A nanobody against a cyanobacterial glutaredoxin

A phenylalanine on one strand of the target, with acidic residues nearby, is the landmark of this binding site. The target is a glutaredoxin from Cyanophyceae, and the binder is a 126-residue nanobody. All structures and effects on binding described here come from computation, not experiment.

Target sequence: MKITVVKKMKADGTLCRKSANVIDDLNRLGLVDQIDEFVVAEEHEPTSQGIALALKHNVDAAPFFIVEEGDSTRVYTTYFLFLKEIFNQEVSEDDEIAEIMAQNPDLSFI

Starting nanobody: EVQLVESGGGLVQAGDSLRLSCTASGRISSKASVAWFRQAPGKEREFVSVISLITLTPDYADSVRGRFSISADSAKNTVYLQMNSLKPEDTAVYYCAVSHNTRIVGRVYESEVDHWGQGTQVTVSS

Backbone model:
């Protein structure tokens, strides 16, 4: 099983906040060693490896997670779903819902 | 095998700026840290700066914080050290170093370095 994390870099060379938070959480959980590759999507560099992967998988946001196992490839755009399914982490329903709502603001129109 | 080549060293006046480059000949792991060390004549080699390729977060020795800036260009397989407001005390051979230790917090220690460059001389005259 090969796990790739695609992270978003701002023009100033630092990670976008959501990408930084995901990496901090992976470190807190002791899971960084289980990630095979971190790939950069540069906000102002359309030829970056991370943008190429986003285009290949029809993803329009970072961070996202690519899991390859044998001939199968799964792509996660929701961090807590990735944690739950790949690492069997206990993820609160409230945290998972909050992440989905942040990615889909139309769902929070009430 | 990874080979590291430093460039950009030279002789400058106090207060000047200089930009060092470290280019790797092979693929560096996306989980590596890239550091700069320096060794002045008659002194032990000391840590200068590091950037984690995981977090893209730099760290610096106190003696250079605020004057030096480290950055990475993954497309060119190159790490830079921008050295501003140079002092005679900054005179040293500067070494690029790669560590595959996946610790993403804090400096790199010499025992954690997997690959060293050959060094580039920086001389700062008064």
């Amino acid at each position: 099983m090969k796990i790739t994390v695609v992270k978003k870099m701002k023009a100033d060379g630092t990670l976008c906040r959501k990408s930084a938070n995901v990496i901090d959480d992976l470190n807190r959980l002791g899971l960084v060693d289980q990630i095979d590759e971190f790939v950069v999507a540069e906000e102002h560099e359309p030829t970056s490896q991370g943008i190429a992967l986003a285009l290949k998988h029809n993803v329009d946001a970072a961070p996202f997670f690519i899991v390859e196992e044998g001939d199968s490839t799964r792509v996660y755009t929701t961090y807590f779903l990735f944690l739950k399914e790949i690492f069997n982490q206990e993820v609160s329903e409230d945290d998972e819902i909050a992440e989905i709502m942040a990615q889909n603001p139309d769902l929070s129109f009430i | 095998e990874v080979q590291l080549v430093e460039s950009g060293g030279g002789l400058v006046q106090a207060g000047d700026s200089l930009r060092l480059s470290c280019t790797a000949s092979g693929r560096i792991s996306s989980k590596a840290s890239v550091a700069w060390f320096r060794q002045a004549p008659g002194k032990e080699r000391e840590f200068v700066s590091v950037i984690s390729l995981i977090t893209l977060t730099p760290d610096y020795a106190d003696s250079v914080r605020g004057r030096f800036s480290i950055s990475a260009d993954s497309a060119k397989n190159t790490v830079y050290l921008q050295m501003n407001s140079l002092k005679p005390e900054d005179t040293a051979v500067y070494y690029c170093a790669v560590s595959h230790n996946t610790r993403i917090v804090g400096r790199v220690y010499e025992s954690e370095v997997d690959h060293w460059g050959q060094g580039t001389q920086v001389t700062v005259s008064s």

Numbering is sequential along each chain, with no antibody scheme. At the start, the binder's CDR1 meets target E37 through R27 and the landmark F38 through S30 and K31. In CDR2, the backbones of L53 and I54 hydrogen-bond to target K7, and I54 lies against target I23 and F38. CDR3 reaches helical residues N27 and D33 of the target. Each step makes replacements in the binder and is compared with the reference, the best design so far.

Step 1 makes L56F and T57R in CDR2 and I104V in CDR3, and the predicted interface is better than the starting one. F56 keeps the leucine's contacts with target M9 and L15, and its larger ring also reaches K7 and V40. R57 forms a salt bridge with target D24, where threonine had no steady partner. V104 rests on target N27 as isoleucine did. The gain cannot be assigned to one replacement, and all three enter the reference.

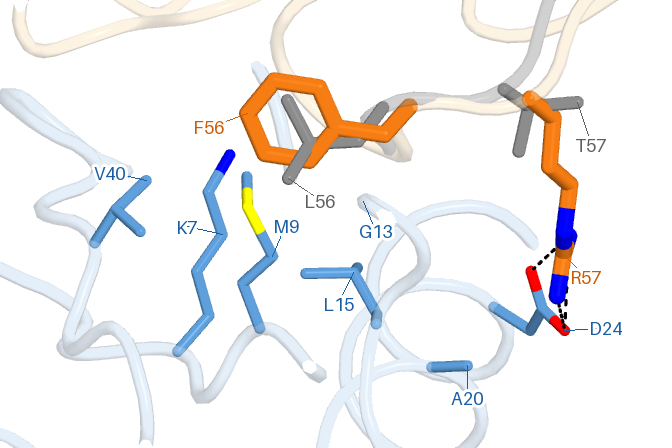
L56F and T57R near target K7, M9, L15, D24 and V40, with old side chains gray, new ones orange and target residues blue. Only one of the repeated predictions is pictured each time, with dashes for its possible hydrogen bonds; the text counts only contacts that most of the models share.

Step 2, T102P in CDR3, is predicted to leave the binder holding the target more tightly. Threonine's hydrogen bond to target D33 goes, and proline only grazes V32 and D33. The contacts do not explain the gain, though proline may stiffen the loop in a useful shape. P102 is carried forward.

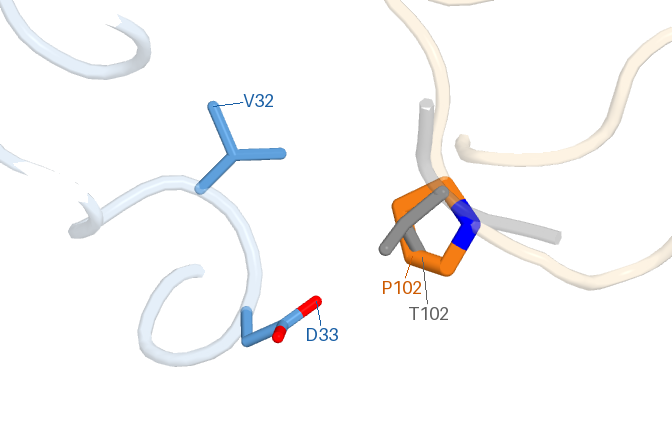
T102P beside target V32 and D33.

Step 3 combines S30I and K31R in CDR1 with R57G in CDR2, and the predicted effect is much weaker binding. The variant cannot be placed on the target with confidence. In the reference, S30 hydrogen-bonds to the backbone of target F38, and K31 to that of D33 and I35. Isoleucine has no hydroxyl for such a bond, and glycine cannot bridge to target D24, so several losses may add up.

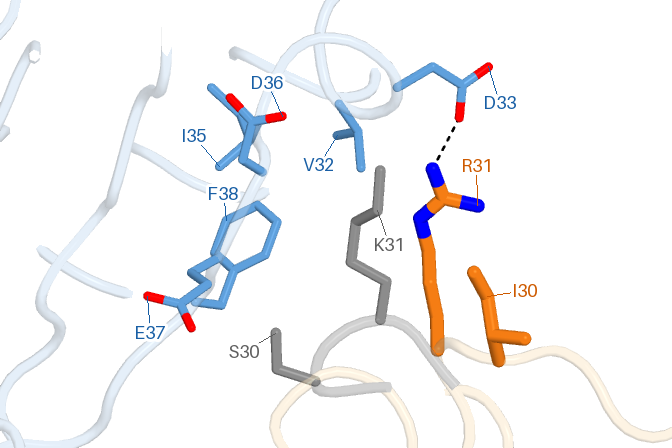
K31R and S30I near target D33, I35 and F38.

If T55Y is made in CDR2, as in step 4, binding is expected to be far poorer. Threonine just brushes target L15 and I23, whereas tyrosine presses on L15, A20, I23 and D24 and hydrogen-bonds to D24. However, binder K31 loses its bond to the D33 backbone. The bulky ring may win its contacts by pushing the rest of the binder out of position.

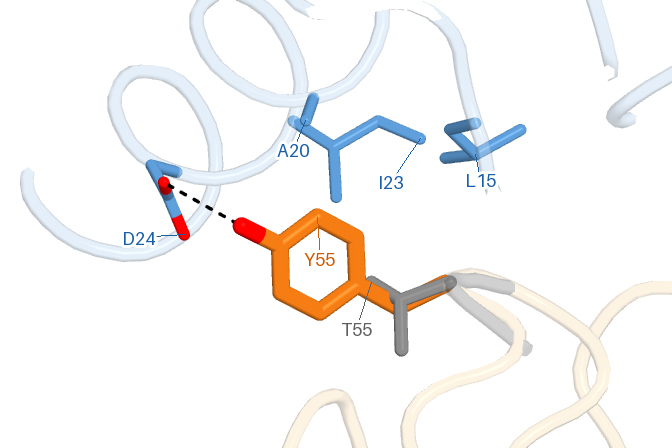
T55Y among target L15, A20, I23 and D24.

Step 5, with L53W and F56V in CDR2 and P102S in CDR3, gives a much worse predicted binder than the reference. No reliable pose emerges. Valine offers less surface than F56 to the patch around target M9, tryptophan may crowd the backbone bond to K7, and serine gives up proline's rigidity. Their shares are unresolved.

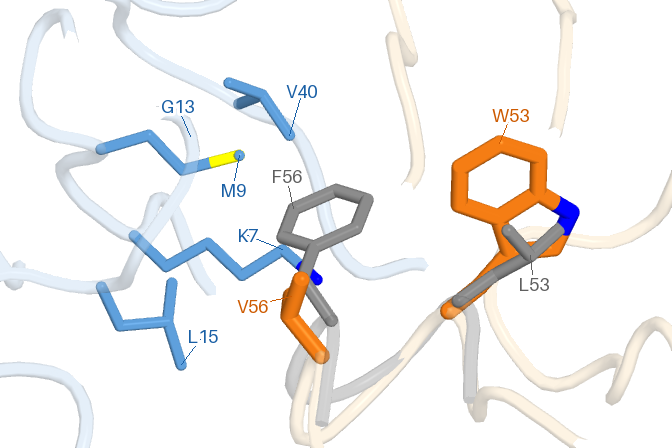
F56V and L53W near target K7, M9, L15 and V40.

Step 6 is K31F alone, which falls far short of the reference in predicted binding and leaves the pose uncertain. Lysine lies along target F38 while donating hydrogen bonds to the backbone of D33 and I35. A phenyl ring could supply packing but has no donor, suggesting that the lysine's polar tip matters.

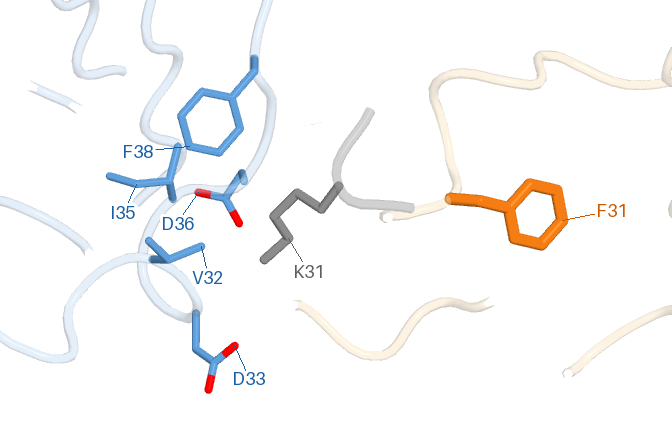
K31F, laid onto the earlier design's pose, near target D33, I35 and F38.

Step 7 makes R27K, R57L and P102R, one in each CDR, and the modelled interface is far worse. R102 gains a salt bridge with target D33, but the shorter K27 hardly reaches E37 and the uncharged L57 loses D24. Binder I54 also comes off target I23. One new charge pair apparently cannot make up for these losses.

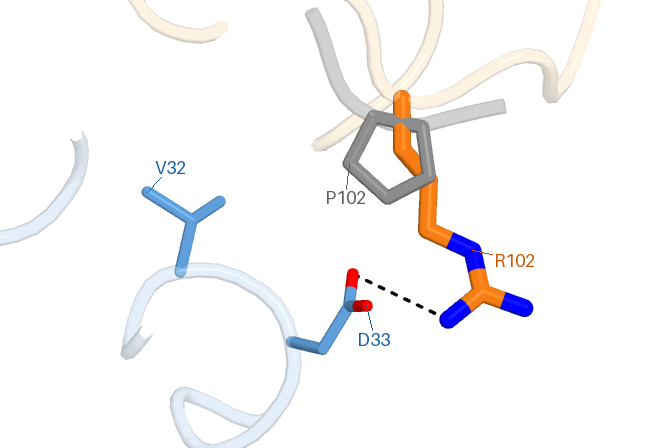
P102R beside target V32 and D33.

Step 8 brings S30G, L53V and V104A, again spanning the three CDRs, and is predicted to loosen binding greatly. Its pose is unreliable. Every side chain shrinks: glycine removes the serine that meets target F38, alanine offers less to N27, and valine's branching may disturb the backbone bond to K7. None is tested separately.

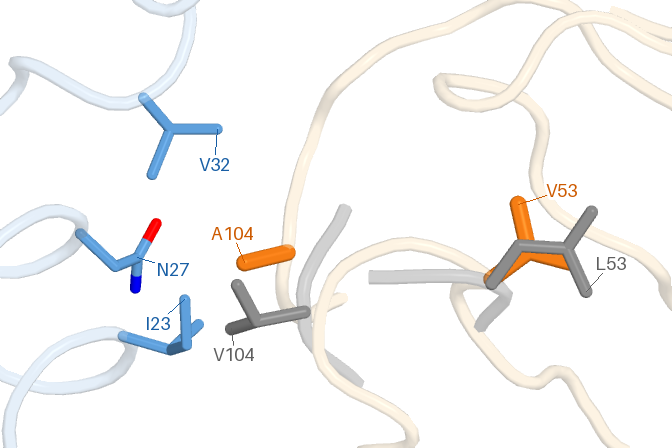
V104A and L53V, with target I23, N27 and V32.

Step 9 joins R57K to N101R and V108L in CDR3, and the predicted effect is weaker binding. Lysine keeps the salt bridge with target D24, and binder positions 101 and 108 make no steady contact before or after. Binder K31 loses its bond to the D33 backbone, which may contribute, but the responsible replacement is unclear.

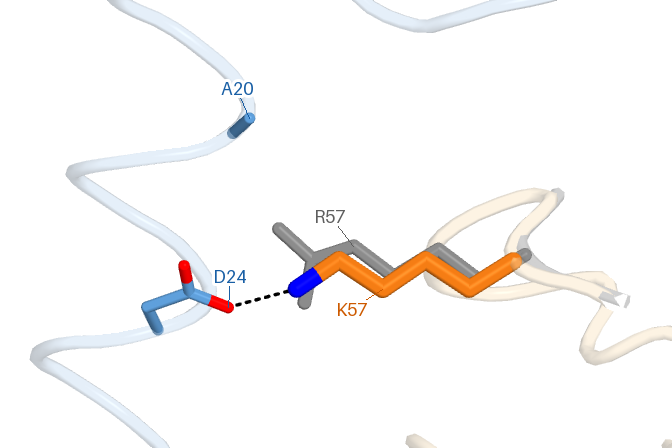
R57K near target A20 and D24.

With R27Y, S30I and K31S in step 10, binding is expected to be much poorer. There is no dependable pose to inspect. Tyrosine lacks the charge for target E37, isoleucine lacks the donor for the F38 backbone, and serine is probably too short to reach D33 and I35, so all three CDR1 anchors are put at risk.

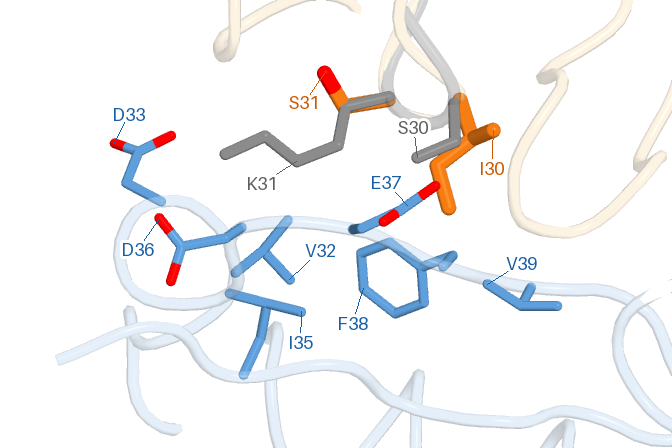
K31S and S30I, laid onto the earlier design's pose, near target D33, I35 and F38.

Step 11, T55S, yields a better predicted binder than the reference. Serine touches target L15 and I23 as lightly as threonine did, but binder V104 now packs against I23 as well as N27. Removing a methyl group may let the loops settle closer, which fits the poor result with tyrosine here. S55 joins the reference.

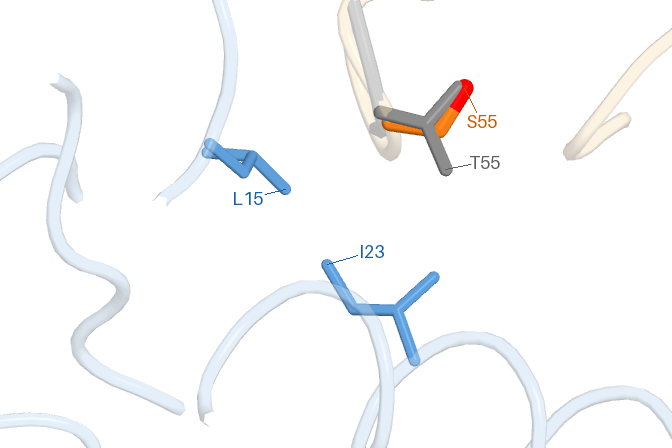
T55S beside target L15 and I23.

Step 12 makes S55T, F56D and R57K in CDR2, and it trails the reference badly in computed binding. D56 forms a salt bridge with target K7 and still touches M9 and L15, but loses V40. K57 retains D24. T55 now sits against target I23, while binder I54 and V104 both lose it. Likely costs are a charge on a nonpolar patch and renewed crowding at position 55.

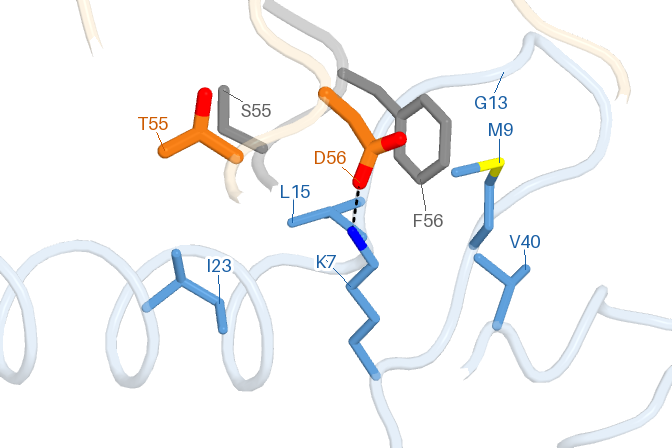
F56D and S55T near target K7, M9, L15, I23 and V40.

Step 13 is I54R, and the predicted interface is far worse, with no trustworthy pose. Isoleucine fits against target I23 and F38 while its backbone bonds to K7. Arginine would bring a long, charged side chain into that hydrophobic spot, close to a lysine of like charge.

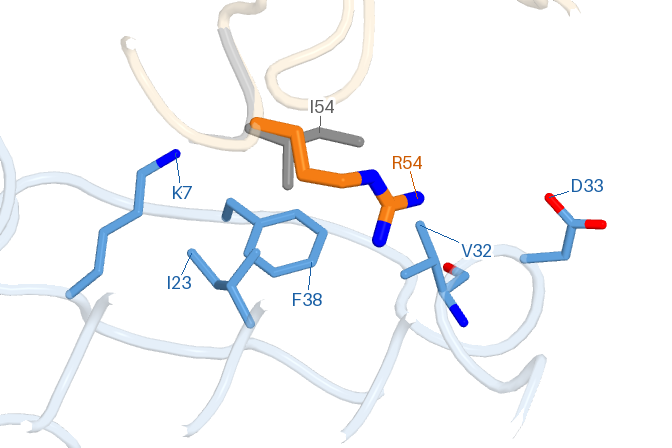
I54R, laid onto the earlier design's pose, near target K7, I23 and F38.

Step 14 combines S30T, I54W and F56N, which are expected to leave the binder gripping far less tightly. Its placement is uncertain. Threonine keeps a hydroxyl for the target F38 backbone, but tryptophan may be too large for the space by I23 and F38, and polar asparagine is a poor match for M9, L15 and V40. No single cause is isolated.

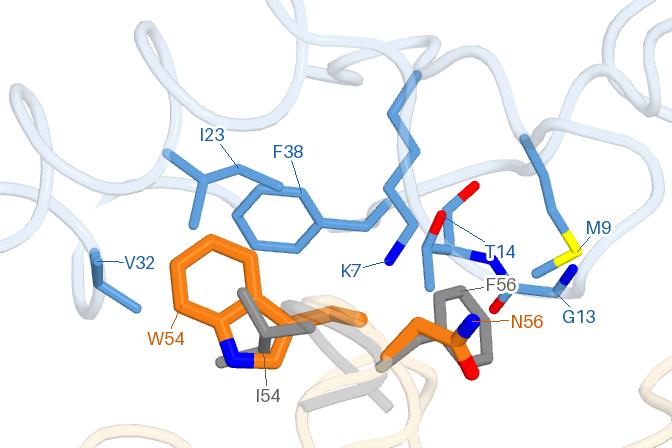
I54W and F56N, laid onto the earlier design's pose, near target K7, M9, I23 and F38.

Step 15 makes R27L, S30N and K31S in CDR1, and the computed result is much weaker binding. N30 preserves both the backbone hydrogen bond and the packing at target F38. L27 and S31 find no lasting partners, so the lost links to E37, D33, I35 and F38 are the more plausible cause.

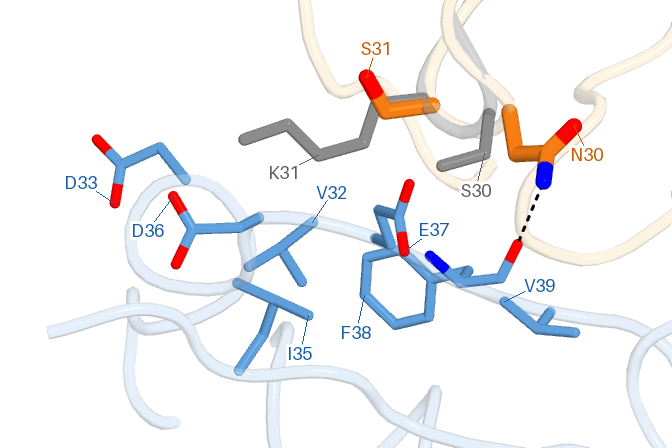
S30N and K31S near target D33, I35 and F38.

If V108L is made alone, as in step 16, binding is expected to be comparable. Neither side chain steadily contacts the target, and the reference keeps valine. This suggests that the setback in step 9 came from R57K, N101R or both.

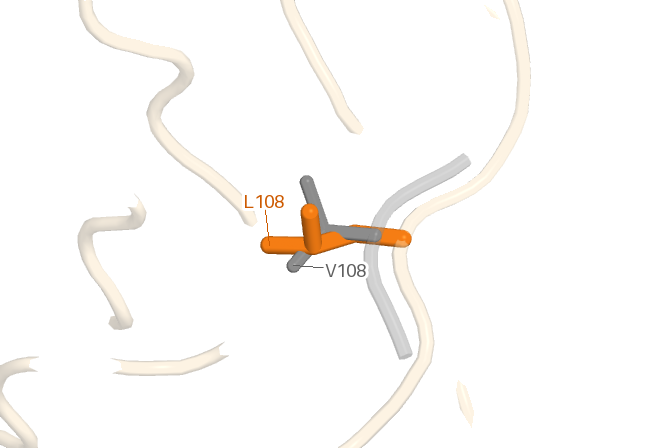
V108L, with no target residue close enough to be drawn.

Step 17, Y109D in CDR3, is predicted to bind about as well as the reference. Neither residue engages the target, which probably explains why trading a ring for a charge matters so little. Tyrosine stays.

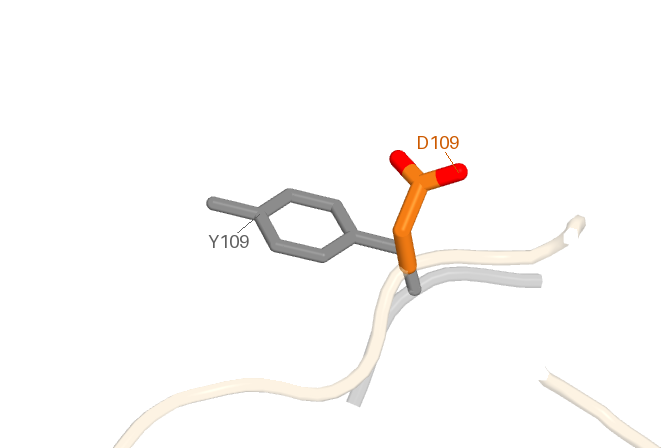
Y109D, with no target residue near enough to be drawn.

The best design overall is the reference from step 11, carrying T55S, L56F, T57R, T102P and I104V. Its modelled interface is confident, and its predicted binding is far better than that of the start.

Final nanobody: EVQLVESGGGLVQAGDSLRLSCTASGRISSKASVAWFRQAPGKEREFVSVISLISFRPDYADSVRGRFSISADSAKNTVYLQMNSLKPEDTAVYYCAVSHNPRVVGRVYESEVDHWGQGTQVTVSS

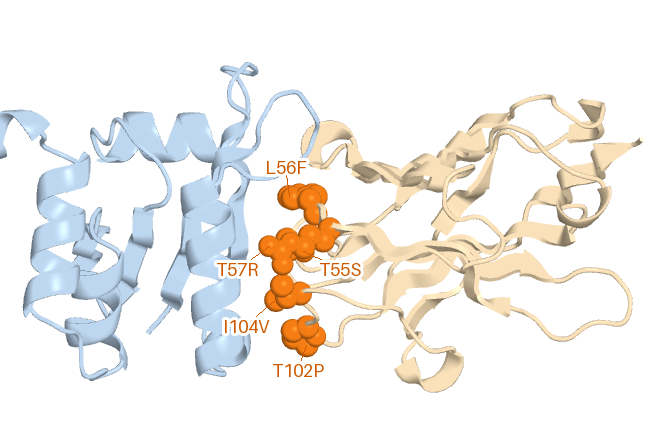
The final complex, with the target pale blue, the binder pale orange and side chains that differ from the start as orange spheres.

For this target, the predictions favor a hydrophobic center with polar anchors around it. The center is binder I54 against target I23 and F38, an aromatic F56 over M9, L15 and V40, and a compact V104 on I23 and N27, with the backbone at 53 and 54 bonded to K7. The anchors are arginines at 27 and 57 for target E37 and D24, a small hydrogen-bond donor at 30 for the F38 backbone, and lysine at 31 for the backbone of D33 and I35. Serine at 55 and proline at 102 are preferred despite their light contacts, while 108 and 109 tolerate the changes tried.

The clearest things to avoid are an aromatic ring at 31, arginine at 54 and bulk at 55. Small or polar residues at 56 also look unfavorable, though that evidence comes only from combined replacements. A new salt bridge or extra packing is not expected to help if it costs the contacts already holding the binder in place.